The surface covered by this antibody had two parts: a helix with the loop that follows it, and a stretch of strands and loops from further along the chain. Both belonged to an ester cyclase from Bacteroidota.

The target sequence was: MIQFITGFHRAFSNISVQIHEVIGEANKVSLRKTITATHTGAFMGKAPTGKKVEMNVIEIDVLKDGRITDHWSRNDFMQVVQTL

The binder, an antibody Fv, began as: VH: EVQLQQSGPELVQPGASVKISCKTSGYNFTESRMHWVKQSHGKSLEWIGGIFVFTDKTSYKQSFKDKATLTVDKSSSTAYMELNSLTSEDSAVYYCATNNLDYWGQGTLVTVSA VL: DILLTQSPAILSVSPGERVSFSCRASQSIYDLLHWFQQRINGSPRLLIEYATELASGIPSRFSGSGSGTDFTLTINSVESEDIADYYCQQNYKDPYTFGSGTKLEIK

Structure prediction before any mutation:
Amino acid sequence: MIQFITGFHRAFSNISVQIHEVIGEANKVSLRKTITATHTGAFMGKAPTGKKVEMNVIEIDVLKDGRITDHWSRNDFMQVVQTL
Amino acid sequence: EVQLQQSGPELVQPGASVKISCKTSGYNFTESRMHWVKQSHGKSLEWIGGIFVFTDKTSYKQSFKDKATLTVDKSSSTAYMELNSLTSEDSAVYYCATNNLDYWGQGTLVTVSA
Amino acid sequence: DILLTQSPAILSVSPGERVSFSCRASQSIYDLLHWFQQRINGSPRLLIEYATELASGIPSRFSGSGSGTDFTLTINSVESEDIADYYCQQNYKDPYTFGSGTKLEIK
């Protein structure tokens, strides 16, 4: 199961995003990106470790009037949590 | 009750080193992060760095990387900061603070003689 | 580094008045903005964490609002013990940074 964890930014700091690909068609944009961060806060029962983490993300965004109206993504966050 | 008790004031000569201690009690020290903060007289607070006690990983503000060294002694629940090559610019009150800066020590005054 | 700009530098108010402190971040820090009180000769004391959450033991006359780049600390009815310097602080990104502070004076 891939589930977006509420409060990610409270447990992980120094968030950096590297975009590898941007593919657009009509009003849709697909991104492949890497998110790096540091484990600085308590998360799912784990004390802050200071470890650097890397999460790979593929997403599709639908744009209307300059705003994202729909979002779909897959990522490897569950694997990242296991390294903590 | 969470307590952070810092070592007493220091009066030191330029070029010397000082090691400030921060003894803790009342919480899980090993599963915590300790921060150190500088406050020069009449000025704002400046983050020096922090140490993740569980992993011994440290992070420093760039300007303090060659000035400060953070360590911990898990067996005594004590964090340390060593300041080296002291100059008058290092005269300040230094604080230790836990995790999200929710608990603070009483501060340690360091005075570097002119 | 993320710059936190506090304004004004000094607030001078009468007891019982409502007062607000402003903090602006140089980039979005989501809700990772925290407020501290420092009385003369005292250590900083956490008032508000995560922009809006009242810290343990802090009187309810204190509140925080905002997210992203614009944040406000409010004291609903100022009391004499609120004379202090007030700082905002971010922990979104290393190095952690503080604002330059706002001094609260009571007339």

Numbering runs sequentially along each chain, without an antibody scheme. However believable they look, the structures and binding effects here were all computed, and none was measured.

In the starting model, VL covered the first patch. Its Asp31 and Glu53 formed salt bridges with target Arg10, against which Leu32 and Tyr50 also rested. VL Tyr30 and Leu32 met target His9, while the backbones of VL Tyr92 and Asp94 hydrogen-bonded to target Asn14. VH covered the second patch, target Thr40 and Ala47 through Lys51, using its Glu31, Phe52, Thr55 and Lys57. Each variant was built on the best design so far, the working design, and compared with it.

## Variant 1: VH 33

VH p.Arg33Ile, in CDR-H1, came out ahead in the prediction. The arginine had only grazed target Thr40, whereas isoleucine settled against target Pro48. A compact hydrophobic side chain probably suited the proline ring better than a long, charged one. The mutation entered the working design.

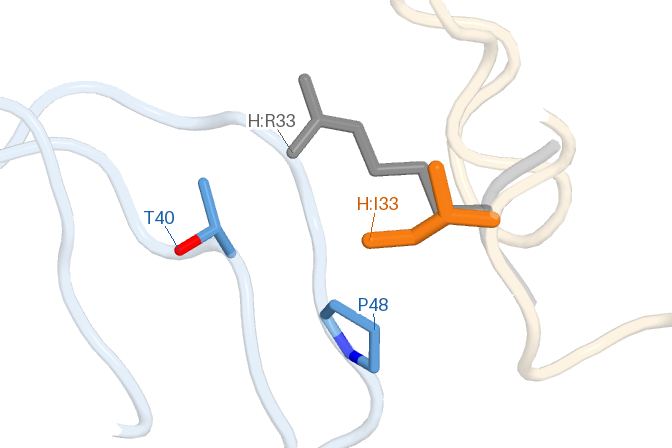
VH p.Arg33Ile, with the old side chain in gray, the new one in orange, and target Thr40 and Pro48 in blue. Throughout, dashed lines are the polar contacts of just the one model drawn; the discussion ignores those that don't recur across predictions.

## Variant 2: VH 31, VL 91 and 93

Together, VH p.Glu31Leu, VL p.Asn91Leu and VL p.Lys93Gln ranked far worse and were dropped. VH Glu31 had leaned on target Ala47, and in CDR-L3, Asn91 and Lys93 had brushed target Ser13 and Asn14, respectively. The variant could not be placed reliably on the target, and those modest contacts did not explain so large a loss.

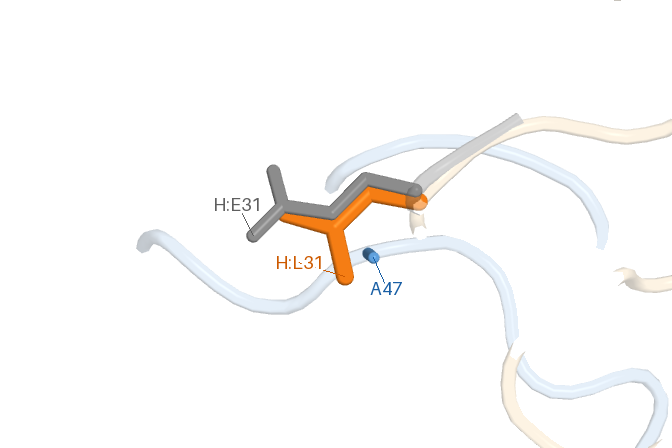
VH p.Glu31Leu near target Ala47, with the variant overlaid on the earlier pose.

## Variant 3: VH 33, VL 32

Pairing VH p.Ile33His with VL p.Leu32Ala was predicted to be very harmful, and neither was kept. No dependable binding geometry emerged. Histidine put a polar ring where isoleucine had met target Pro48, and alanine shortened the side chain that had reached target His9 and Arg10. Lost hydrophobic contact on either side could have been responsible.

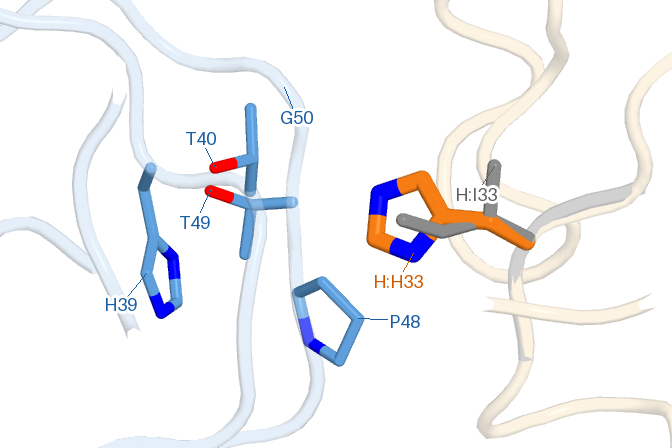
VH p.Ile33His superimposed on the earlier pose, with target His39, Thr40 and Pro48 to Gly50.

## Variant 4: VH 52, VL 31

The variant carrying VH p.Phe52Ser and VL p.Asp31Gly badly underperformed in silico and was discarded. It gave up the CDR-H2 ring that lay across target Thr40 and Pro48 to Gly50, along with the CDR-L1 salt bridge to target Arg10. Its position on the target became uncertain, plausibly because both patches lost support at once.

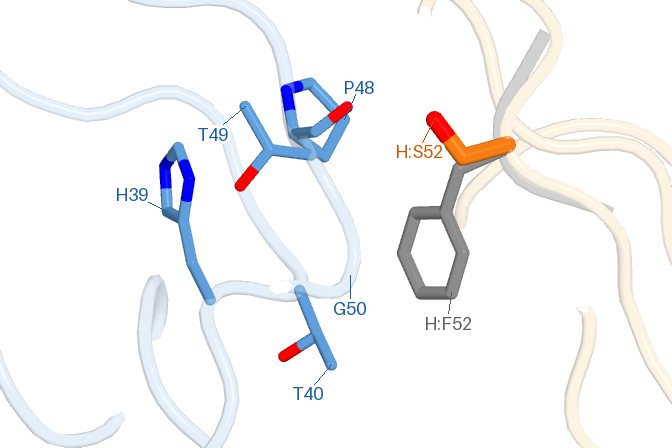
VH p.Phe52Ser laid over the earlier pose, beside target Thr40 and Pro48 to Gly50.

## Variant 5: VL 31, 50 and 96

VL p.Asp31Tyr, p.Tyr50Phe and p.Tyr96Asn came out far behind, so the working design stood. The first removed a negative charge paired with target Arg10, the second took the hydroxyl off a ring beside that arginine, and the third shortened a residue that skimmed target Ser13 and Thr40. With no trustworthy model of the complex, the lost salt bridge was only a suspect.

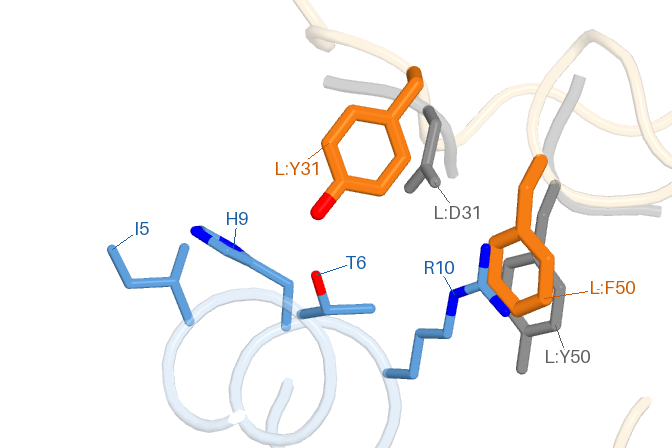
VL p.Asp31Tyr and p.Tyr50Phe overlaid on the earlier pose, with target Ile5, Thr6, His9 and Arg10.

## Variant 6: VH 52, VL 92 and 94

VH p.Phe52Tyr, VL p.Tyr92Lys and VL p.Asp94Glu ranked better as a group, and all were carried forward. The new tyrosine covered the same target residues as phenylalanine had. Both CDR-L3 positions kept their hydrogen bonds to target Asn14, understandably, since these came from the binder's backbone. Nearby, target Ser13 gained hydrogen bonds from the VL Asn91 backbone and from VL Tyr96. Closer seating of that loop may have explained the gain, though no single mutation could be credited.

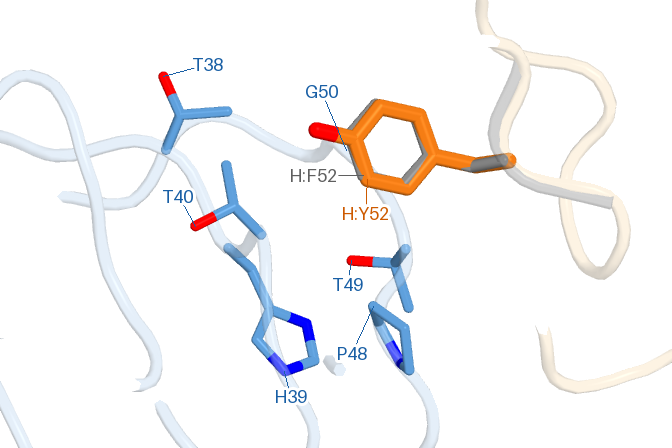
VH p.Phe52Tyr with target Thr38 to Thr40 and Pro48 to Gly50.

## Variant 7: VH 31

The charge reversal VH p.Glu31Arg was predicted to be harmless but no improvement, and was not adopted. Arginine stayed against target Ala47 and added a hydrogen bond to the backbone of target Gly45. The sign of the charge apparently mattered little here.

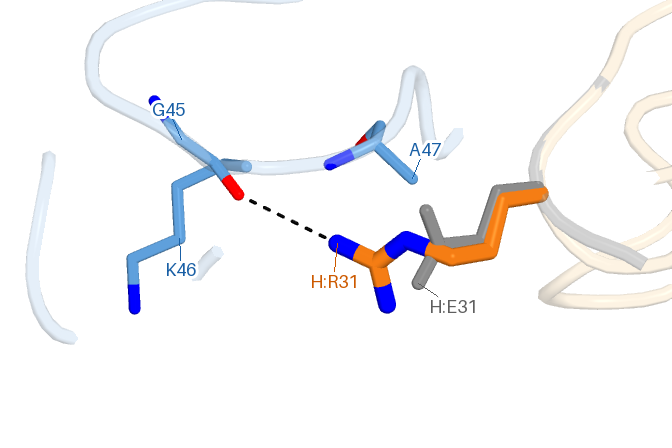
VH p.Glu31Arg beside target Gly45, Lys46 and Ala47.

## Variant 8: VL 50

In CDR-L2, VL p.Tyr50Asp ranked worse, and tyrosine stayed. Aspartate maintained contact with target Arg10 and even formed a salt bridge with it. That arginine already had acidic partners in VL Asp31 and Glu53, however, so another may have been worth less than a broad aromatic face.

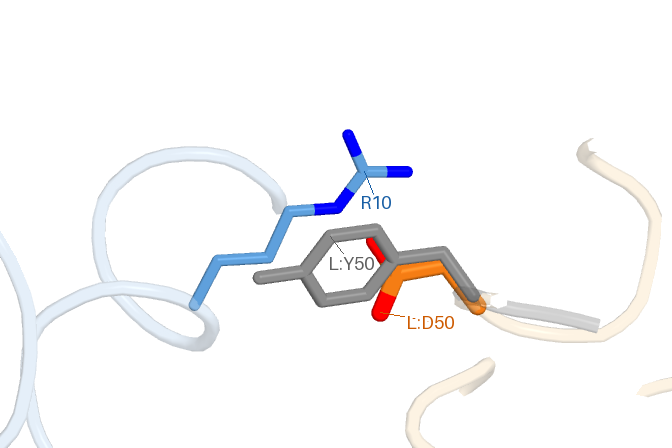
VL p.Tyr50Asp next to target Arg10.

## Variant 9: VL 30

VL p.Tyr30Lys came out level in the prediction and was set aside. Lysine lay against target His9 as tyrosine had, and neighboring VL Asp31 picked up a hydrogen bond to that histidine. This CDR-L1 contact seemed to need no ring, perhaps because lysine's long hydrocarbon stem could stand in.

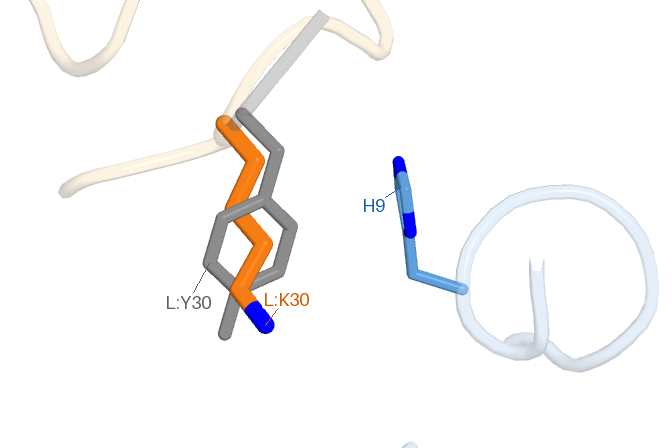
VL p.Tyr30Lys alongside target His9.

## Variant 10: VH 52 and 57

VH p.Tyr52Gln with VH p.Lys57Thr fell far behind in the prediction and was rejected. Glutamine lacked the flat ring that had spanned target Thr40 and Pro48 to Gly50, and threonine had less reach than the lysine lying along target Gly50 and Lys51. No convincing bound arrangement was found, and the pairing left each mutation's share unknown.

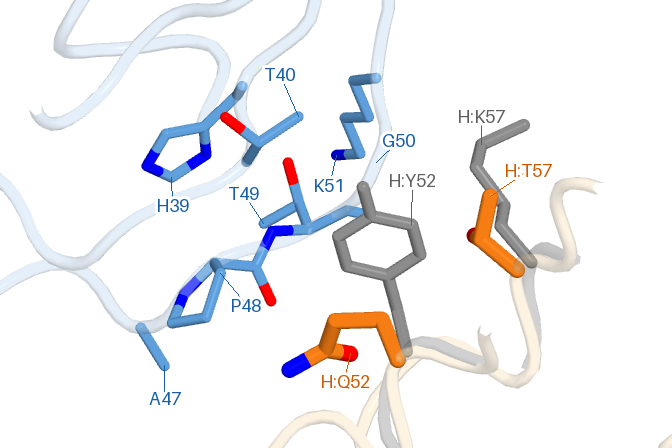
VH p.Tyr52Gln and p.Lys57Thr placed on the earlier pose, with target His39, Thr40 and Ala47 to Lys51.

## Variant 11: VL 50

With VL p.Tyr50Trp, the ranking hardly moved, and the working design kept its tyrosine. Tryptophan likewise rested against target Arg10. Set beside the aspartate result, this suggested a preference for an aromatic ring, a common partner for arginine's flat, charged end.

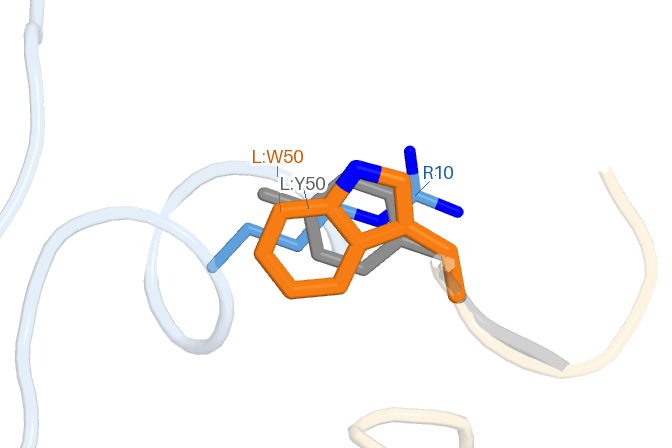
VL p.Tyr50Trp with target Arg10.

## Variant 12: VH 33, VL 32

The conservative pair VH p.Ile33Val and VL p.Leu32Ile roughly matched the working design in silico and was not retained. Valine still reached target Pro48. The VL isoleucine held on to target Arg10 but let go of His9, and the hydrogen bond from VL Tyr96 to target Ser13 disappeared. Branched hydrophobic residues appeared sufficient at both positions, despite those losses.

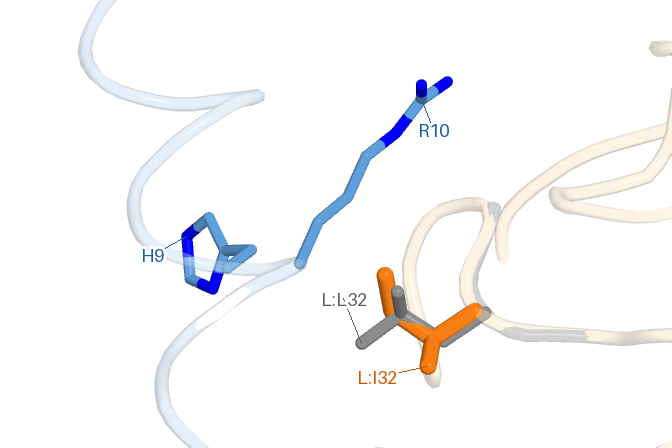
VL p.Leu32Ile near target His9 and Arg10.

## Variant 13: VL 53 and 91

VL p.Glu53Tyr plus VL p.Asn91Gln was predicted to be strongly harmful and went no further. Glutamate's salt bridge to target Arg10 gave way to a glancing contact from tyrosine, while glutamine preserved the backbone hydrogen bond to target Ser13. The missing charge pair was the likelier cause, although neither mutation was tested alone.

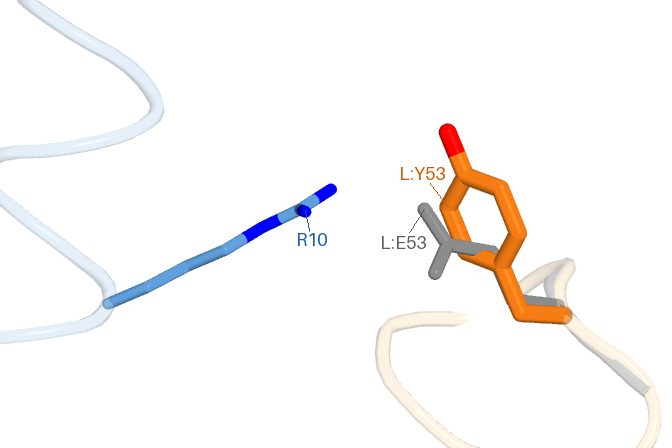
VL p.Glu53Tyr beside target Arg10.

## Variant 14: VH 54, VL 30

Combined, VH p.Phe54Val and VL p.Tyr30Arg outperformed the working design in silico, and both were adopted. VH position 54 remained peripheral: phenylalanine had brushed target Pro48 and Thr49, and valine just reached Ala47 and Pro48. Arginine took over tyrosine's contact with target His9. Such similar contacts left the gain unexplained.

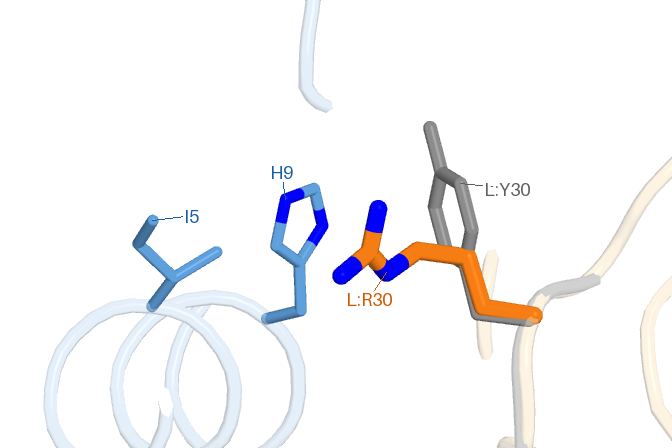
VL p.Tyr30Arg with target Ile5 and His9.

## Variant 15: VH 57

VH p.Lys57Asn ranked about the same, so lysine remained. Asparagine traded contact with target Gly50 and Lys51 for a hydrogen bond to the backbone of target Thr49. Lysine thus looked replaceable, which pointed tentatively to the lost ring as the trouble in variant 10.

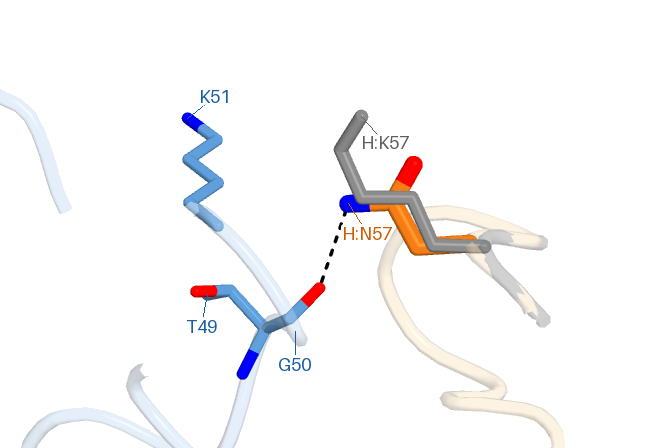
VH p.Lys57Asn near target Thr49, Gly50 and Lys51.

## Variant 16: VH 55, VL 55

The prediction was neutral for VH p.Thr55Ser with VL p.Ala55Glu, and neither was carried forward. Serine, which shares threonine's hydroxyl, stayed against target Thr49 and kept the hydrogen bond to its backbone. VL position 55 made no lasting contact with the target before or after.

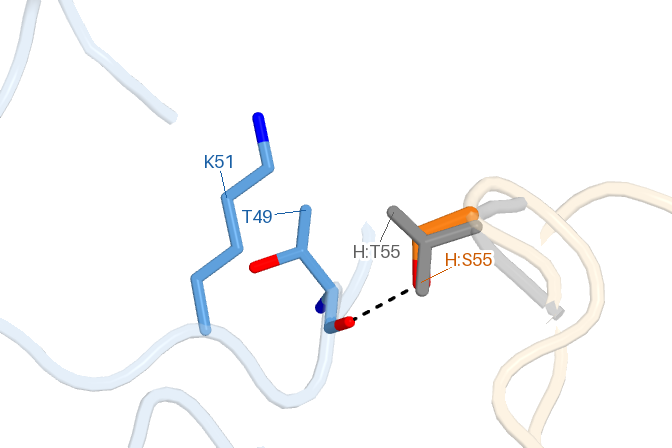
VH p.Thr55Ser beside target Thr49 and Lys51.

## Variant 17: VH 52 and 54

VH p.Tyr52Phe and VH p.Val54Arg together ranked far worse and were not kept. Phenylalanine covered the same target residues as tyrosine, and arginine only skimmed target Ala47, Thr49 and Leu84. Yet the binder shifted, and VL Glu94 lost a hydrogen bond to target Asn14. Since phenylalanine had served in earlier designs, the bulky, charged arginine was a reasonable suspect, but the missing hydroxyl could also have mattered.

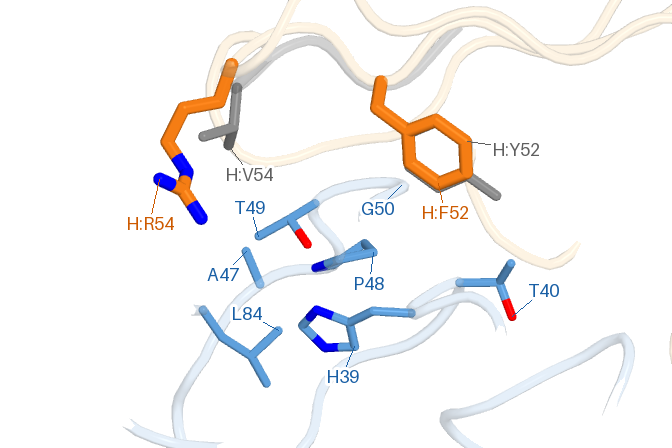
VH p.Tyr52Phe and p.Val54Arg with target His39, Thr40, Ala47 to Gly50 and Leu84.

## What the predictions favored

The best design overall was variant 14, which ranked far better than the start, with moderate confidence in its modelled interface. It carried VH p.Arg33Ile, p.Phe52Tyr and p.Phe54Val, and VL p.Tyr30Arg, p.Tyr92Lys and p.Asp94Glu.

Its sequence was: VH: EVQLQQSGPELVQPGASVKISCKTSGYNFTESIMHWVKQSHGKSLEWIGGIYVVTDKTSYKQSFKDKATLTVDKSSSTAYMELNSLTSEDSAVYYCATNNLDYWGQGTLVTVSA VL: DILLTQSPAILSVSPGERVSFSCRASQSIRDLLHWFQQRINGSPRLLIEYATELASGIPSRFSGSGSGTDFTLTINSVESEDIADYYCQQNKKEPYTFGSGTKLEIK

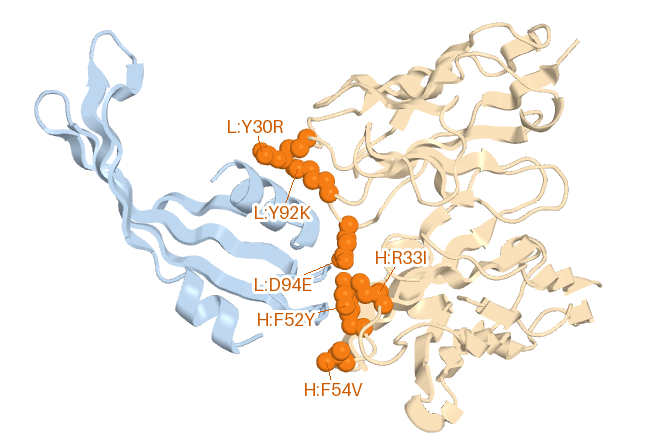
The whole final complex, with the target in pale blue, the binder in pale orange, and side chains that differ from the start as orange spheres.

Around target Arg10, the predictions favored a mixed setting: acids at VL 31 and 53, an aromatic ring at VL 50, and a branched hydrophobic residue at VL 32. Target Ser13 and Asn14 were held largely by the backbone of VL 91, 92 and 94, with help from VL Tyr96, leaving some freedom of side chain at 92 and 94.

Over target Pro48 and its neighbors, they favored isoleucine or valine at VH 33, an aromatic ring at VH 52, and a small hydroxyl-bearing residue at VH 55 for the backbone of target Thr49. VH 31, VH 57 and VL 30 accepted quite different residues.

The predictions argued against trading the VL 50 ring for another acid. On the less direct evidence of combined mutations, they also disfavored removing the acidic partners of target Arg10, shrinking VL 32 to alanine, putting histidine at VH 33 or arginine at VH 54, and giving up the ring at VH 52.